Engineer: A phenylalanine sits in a target loop, just ahead of a strand that a binder can pair with. The target is a WD domain, G-beta repeat protein from Teladorsagia circumcincta.

Target sequence: MGPGVRMPDLELVRTVTAHSGQSNCVALAISPDGQRVAVGASDALCSIWSIEEMICERNLGRLDYPVRAVAFSSDSQLIATGSEDHSIDIAYVNDGSRVHEIRLDGEVYSLAWHPQQLMLAFASSSDPRERDSFGVRLFGYTS

Starting minibinder: SNIPFMIKIPLKELIEMFEKGVKNAKGEDKEILKMHLKALKEIEKAKDGKEEALRDLVKNTFSFELYLLKIVPKQ

Here is the predicted structure of the unmutated complex.
């Protein structure tokens, strides 16, 4: 039985300027379907780019503080963005409309979606008033 | 109708879940779980860098995300 799968080599294809020259890009995610890249930056915006066309399709701008975490859902239909203002915004990728907002008592540094279900894992900074506040939080919907 | 839910898994409980997973796993899965367990224990030991260590753990999401999903109920 020979190998049936070949992983693509990584190479620089193109450099684009996603955000203004005064902002830093601090979060990056590629959609699982390989069609889009999202870039979160210190200007509080998350841009969504078409990889094939190399164009910016839209900006998500509901957050007021630098966007520190970005993640696409496993079906590539949703995007979660987290910022220093203690919130996570969940939006539809195709039109940018909001699905849900998660309010927290700490900063959001990282996000991950369940590989098969619409369930989001994240971690936030500890609140000094909460015992054992470090951990993983899971957000999702029941049917 | 869709009803949102939120579950918090404290780091101590997450470590316990991975310890149980390591005991039950074999071969390659066991070694992957051991690697994640080691990372979680380093986060627990960190005094001043917990936020950065937790960020790094979640930022390496492919492996950690996969094992979180095996721990999290599918319902």
């Amino acid at each position: 039985m020979g190998p049936g799968v070949r992983m693509p080599d990584l190479e620089l294809v193109r450099t684009v300027t996603a955000h203004s020259g005064q902002s830093n890009c601090v979060a990056l995610a590629i959609s699982p379907d390989g069609q889009r890249v999202a870039v979160g930056a210190s200007d509080a915006l998350c841009s969504i780019w078409s990889i094939e066309e190399m164009i910016c399709e839209r900006n998500l701008g509901r957050l007021d503080y630098p966007v520190r975490a970005v993640a696409f859902s496993s079906d590539s239909q949703l995007i979660a963005t987290g910022s220093e203002d203690h919130s996570i915004d969940i939006a539809y990728v195709n039109d940018g409309s909001r699905v849900h907002e998660i309010r927290l008592d700490g900063e959001v540094y990282s996000l991950a979606w369940h590989p098969q279900q619409l369930m989001l894992a994240f971690a936030s900074s500890s609140d000094p008033r909460e015992r054992d506040s470090f951990g993983v939080r899971l957000f999702g919907y029941t049917s | 109708s869709n009803i949102p839910f939120m579950i918090k898994i404290p780091l101590k409980e997450l470590i316990e879940m991975f310890e149980k997973g390591v005991k039950n796993a074999k071969g390659e899965d066991k070694e992957i779980l051991k690697m994640h367990l080691k990372a979680l224990k380093e986060i627990e030991k960190a005094k001043d860098g917990k936020e950065e260590a937790l960020r790094d753990l979640v930022k390496n999401t492919f492996s950690f995300e996969l094992y979180l999903l095996k721990i999290v109920p599918k319902q």

How do the two meet?

Analyst: Every structure and effect here is computed by a prediction model, not measured. The binder's strand pairs with target V136, L138 and G140, while its third helix lies across the neighboring strands and loops, reaching that phenylalanine, F134. Residues numbered 100 or above are the target's, and lower ones are the binder's unless I say otherwise.

Engineer: What does the first round's replacement, N2D, do?

Analyst: Predicted binding is unchanged. Both side chains rest against target Y141 from the opening loop, so the added charge seems to matter little. The starting design remains the baseline.

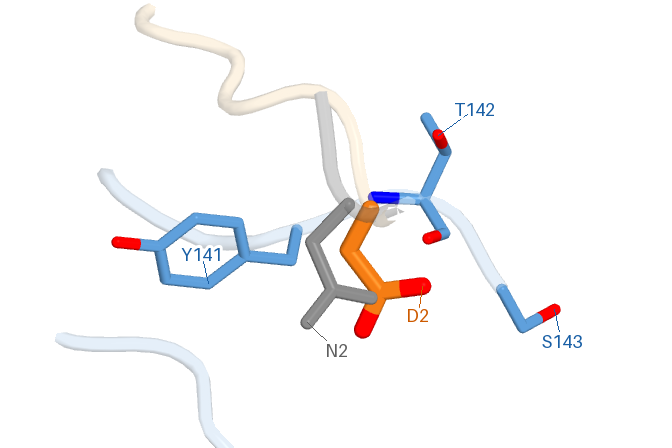
N2D near target Y141, T142 and S143, with the old side chain gray, the new one orange and target residues blue. In every panel, a dashed line is a polar contact in that particular model; the description keeps to bonds found in a majority of the models.

Engineer: And E51H, in the third helix?

Analyst: It performs about equally in silico and is not kept. Histidine retains the packing on target Y109 and adds a hydrogen bond to it. I43 and F62 gain contacts and K50 loses F134, with no net benefit.

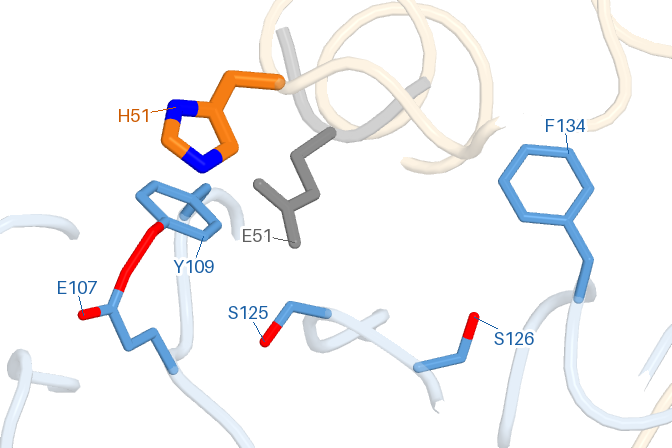
E51H near target Y109, S125 and F134.

Engineer: What about L14R, in the first helix?

Analyst: That brings a predicted gain and becomes the baseline. Leucine packs on target V136, whereas arginine only grazes it. The benefit may be indirect, from the strand: I7 now packs on L138, and K8 meets G135 and hydrogen-bonds to the D132 backbone, although V72 leaves M119.

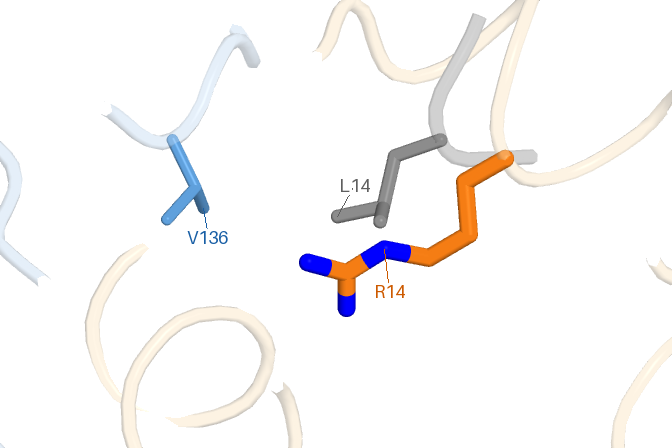
L14R beside target V136.

Engineer: Next is E65L, in the third helix.

Analyst: Predicted affinity increases, so it is carried forward. Neither residue touches the target consistently, but L57 gains F134 and T61 gains V136. Perhaps exchanging a charge for a helix-friendly hydrophobic side chain settles the helix against that nonpolar surface.

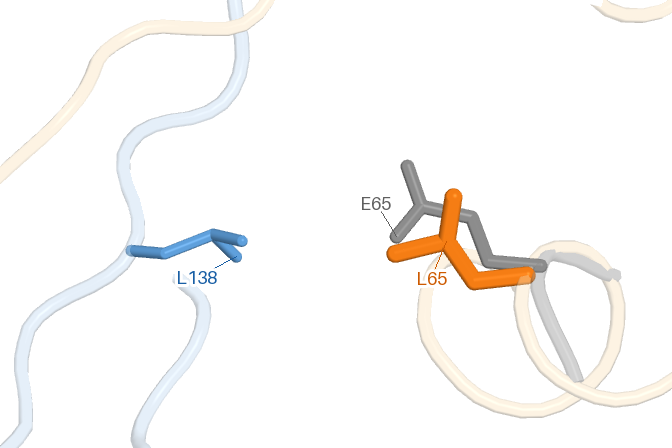
E65L near target L138.

Engineer: How does R55L fare in the same helix?

Analyst: It gives a large predicted loss, with no reliable binding pose. Arginine packs on target Y109 and S110 and hydrogen-bonds to the Y109 backbone. A leucine side chain cannot make that bond, which may matter in this baseline.

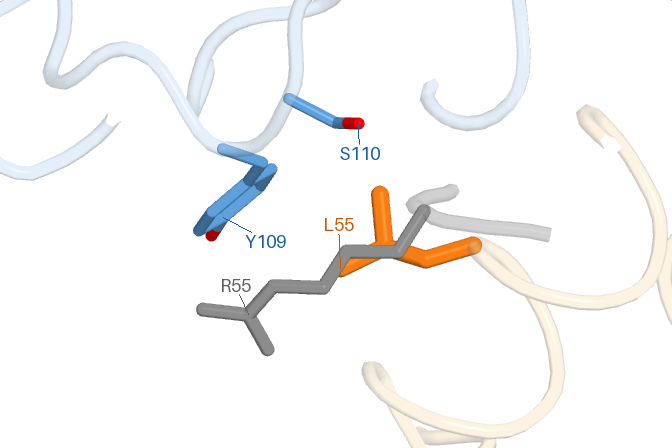
R55L overlaid on the baseline pose, near target Y109 and S110.

Engineer: And I7M+V58L+F62I?

Analyst: The set is predicted to destabilize the complex severely, leaving its arrangement uncertain. In the baseline, I7 pairs with target L138, V58 sits among L111, A121, F122, A123 and V136, and F62 spans W113 to P115 and M119 to A121. All the replacements stay hydrophobic, which suggests that shape matters, but none can be blamed individually.

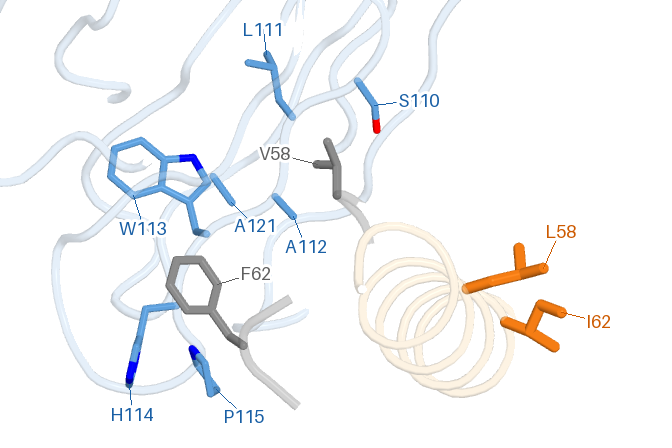
F62I and V58L overlaid on the baseline pose, near target L111, W113, H114 and A121.

Engineer: What happens with V58A alone?

Analyst: Predicted binding is sharply reduced, and no dependable pose emerges. Alanine lacks the two methyl groups with which valine reaches that hydrophobic patch, so it probably leaves a gap.

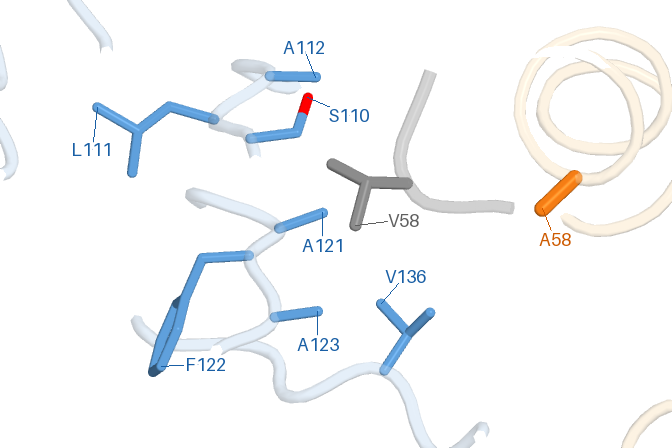
V58A overlaid on the baseline pose, near target L111, A121, A123 and V136.

Engineer: And V58I?

Analyst: It also underperforms badly in silico, without a trustworthy pose. Isoleucine keeps valine's branching and adds just one carbon. Taken with alanine, this suggests a space closely fitted to valine, which stays.

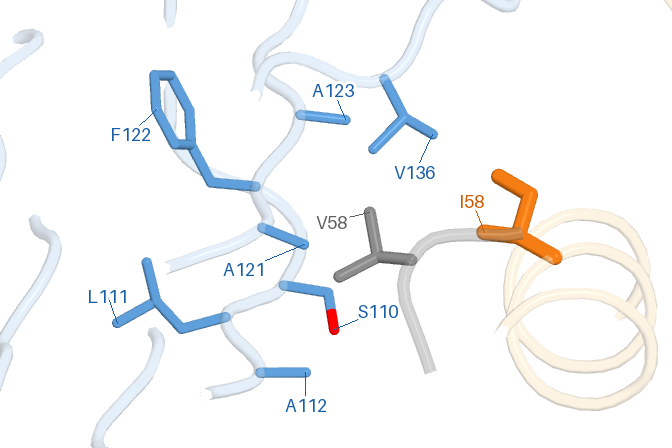
V58I overlaid on the baseline pose, near target L111, F122, A123 and V136.

Engineer: What does F5V do in the strand?

Analyst: Predicted binding is improved, and this is the new baseline. The backbone bond to target G140 survives, while the ring's packing on G140, Y141 and T142 goes. P4 gains G140, but I3 and K8 lose hydrogen bonds. Valine's preference for strands may help, since the contacts alone do not explain the gain.

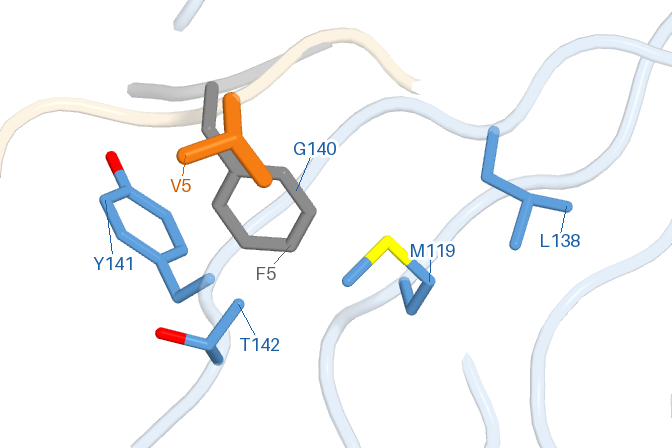
F5V near target M119, G140, Y141 and T142.

Engineer: Then V5F+R55L+Y67S?

Analyst: Predicted affinity decreases steeply, and the binder cannot be placed with confidence. This undoes the helpful valine and removes R55's side-chain bond to target Y109, either of which could contribute. Y67, in the third helix, has no lasting target contact, and its role is unresolved.

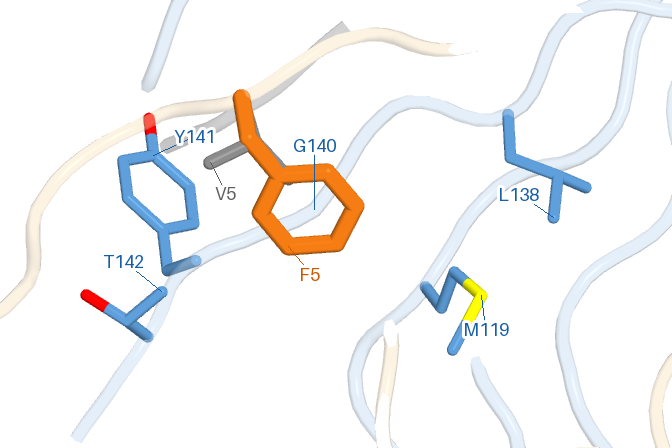
V5F near target M119, G140 and Y141.

Engineer: How about I3M+V5K+K50L?

Analyst: The result is a large predicted loss with no settled pose. In the baseline, loop residue I3 brushes target Y141, V5 pairs with G140, and helix residue K50 rests on F134. A charge at position 5 may be unwelcome, but this round cannot separate the causes.

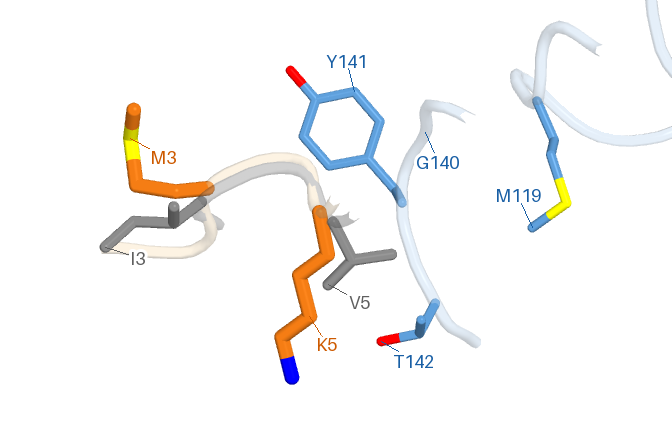
V5K and I3M near target M119, G140, Y141 and T142.

Engineer: What about K8I, in the strand?

Analyst: It underperforms by a wide margin in silico. Lysine and isoleucine both pack on target R137, and removing a positive charge beside an arginine might seem helpful. The contacts do not account for this result.

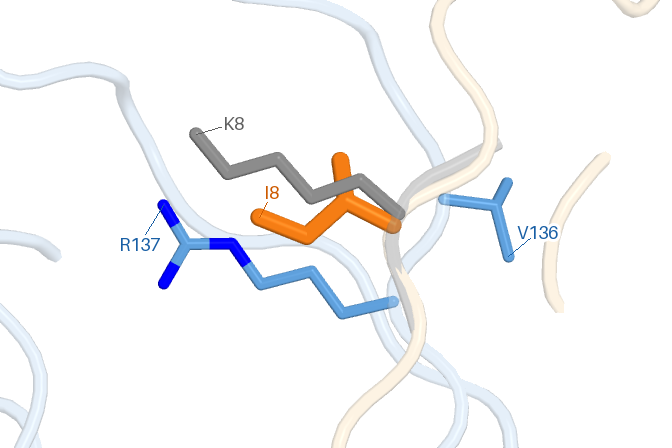
K8I beside target V136 and R137.

Engineer: And I7L+R14W+T61L?

Analyst: Predicted binding is greatly reduced. L7 keeps the backbone pairing with target L138 and W14 packs on V136, but L61 only skims the surface where threonine packs on A121. Despite new hydrogen bonds from K8 and E51, L54 loses A123 and R55 loses its packing on Y109. The added bulk may unseat the third helix.

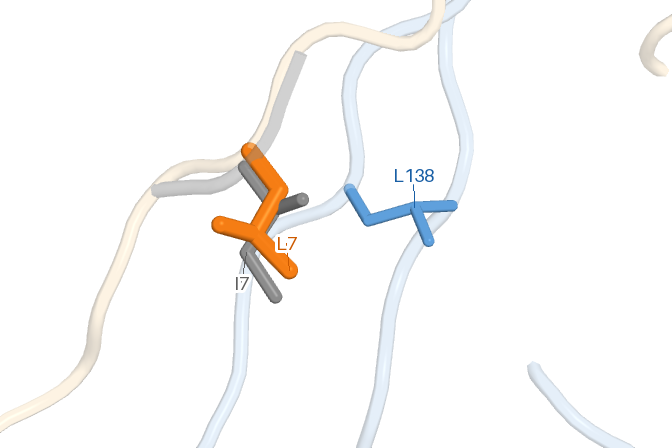
I7L beside target L138.

Engineer: What does V5E do by itself?

Analyst: It is predicted to destabilize the complex strongly, and no convincing pose remains. Valine pairs with target G140, near the nonpolar M119. Glutamate is charged and less suited to strands, so it may disturb that pairing, as lysine might in the earlier combination.

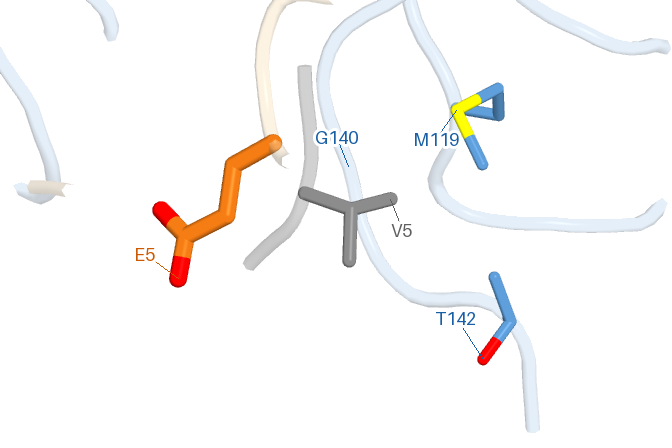
V5E overlaid on the baseline pose, near target M119, G140 and T142.

Engineer: Next, K50F+R55L+K59S, all in the third helix.

Analyst: Predicted affinity decreases markedly, leaving the pose undefined. K50 rests on target F134, R55 bonds to Y109, and K59 lightly touches S110 and A112. Three positive charges go at once, and whatever an aromatic partner for F134 might offer does not rescue the set.

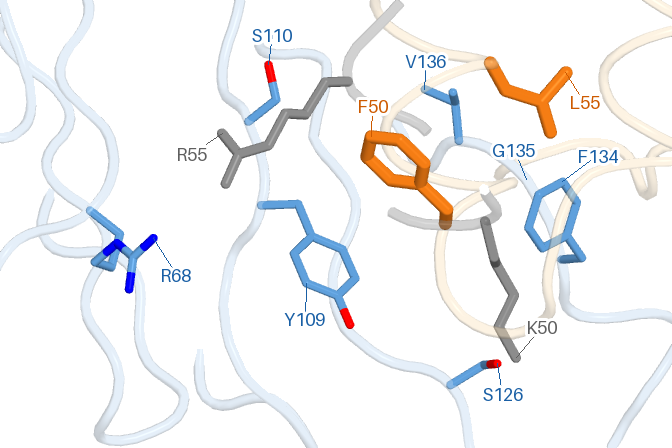
K50F and R55L overlaid on the baseline pose, near target Y109, S110 and F134.

Engineer: And R55L alone, now that the baseline has V5?

Analyst: Again there is a large predicted loss, this time with a shifted pose. Leucine packs on target Y109 and F134. It removes a like-charge encounter with the target's R68, but also the bond to Y109. R14 gains a salt bridge to D132, while L11 and K50 lose their packing on F134 and E51 loses Y109. The trade appears unfavorable.

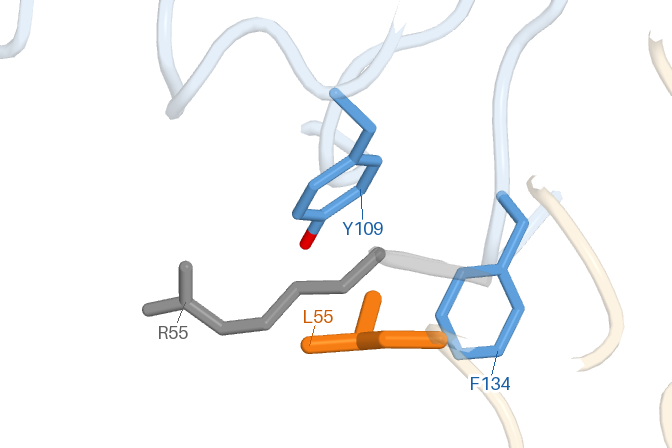
R55L near target Y109 and F134, with the old binder overlaid on the new pose.

Engineer: What about K8I+R14L+R55L?

Analyst: Together they outperform the baseline in silico and replace it. I8 still packs on target R137 and L14 grazes V136, but L55 now lies on S110, L111, A112, A121 and F122, a largely nonpolar patch suited to leucine. E51 gains A123 and F134, and I9 exchanges L138 for V136. V58 gives up S110 and L54 leaves Y109, suggesting a reseated helix. K8I and R55L each give a large predicted loss alone, so the gain belongs to the combination.

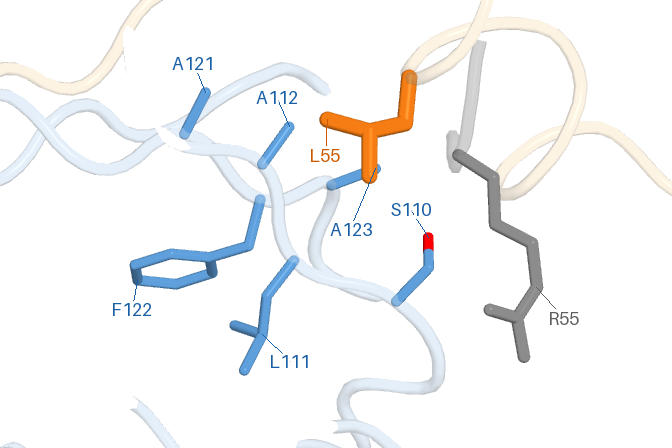
R55L near target L111, A112, A121 and F122, with the old binder overlaid on the new pose.

Engineer: And M6F+L11P+E51R?

Analyst: Predicted binding is heavily reduced, with no credible pose. M6 fits among target I102, F122, R137 and F139, L11 makes a backbone bond with F134, and E51 hydrogen-bonds to S125. A rigid ring, a proline with no backbone NH, and a reversed charge could each disrupt these contacts.

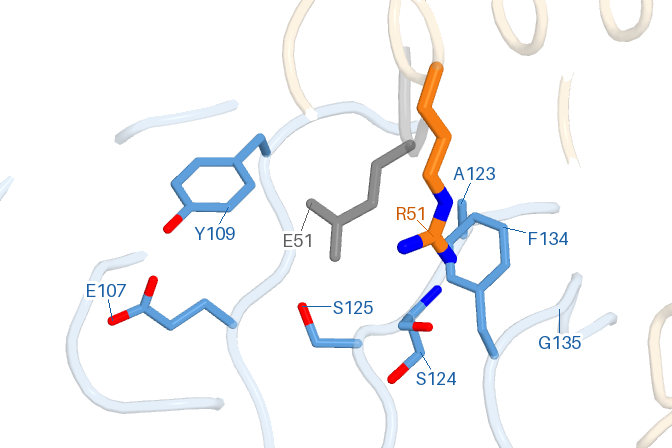
E51R overlaid on the baseline pose, near target A123, S125 and F134.

Engineer: Which design is best overall?

Analyst: The one from the K8I+R14L+R55L round. It differs from the start by F5V+K8I+R55L+E65L, with position 14 back to leucine. It shows a large predicted gain over the start and a confidently modelled interface.

Final sequence: SNIPVMIIIPLKELIEMFEKGVKNAKGEDKEILKMHLKALKEIEKAKDGKEEALLDLVKNTFSFLLYLLKIVPKQ

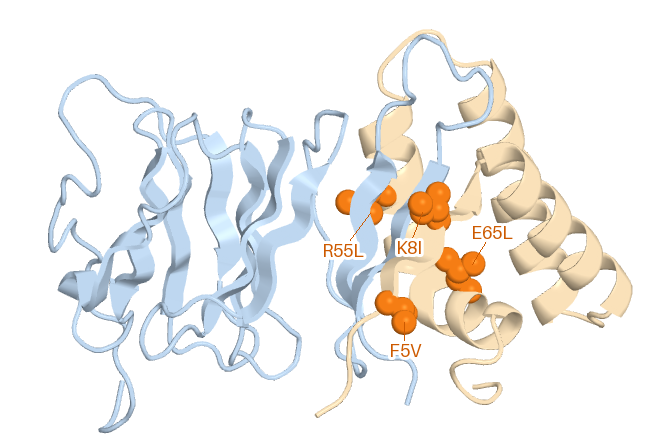
The final complex, with the target pale blue, the binder pale orange and side chains that differ from the start as orange spheres.

Engineer: So what does this target want from a binder?

Analyst: The predictions favor backbone pairing from binder positions 5, 7, 9 and 11 to target G140, L138, V136 and F134. Valine is preferred at 5, and methionine at 6 packs between F122 and F139. Along the third helix, they favor hydrophobic residues of fitting size: L54 by A123 and F134, V58 on V136, and F62 across W113, H114 and M119, with leucine at 65 helping indirectly. Polar contacts run from E51 to target S125 and from S63 to H114.

They argue against a charge at 5, a smaller or larger side chain at 58 and, less certainly, proline at 11. Leucine at 55 is favored only in the company of I8 and L14. Otherwise, the predictions prefer keeping arginine at 55 and lysine at 8.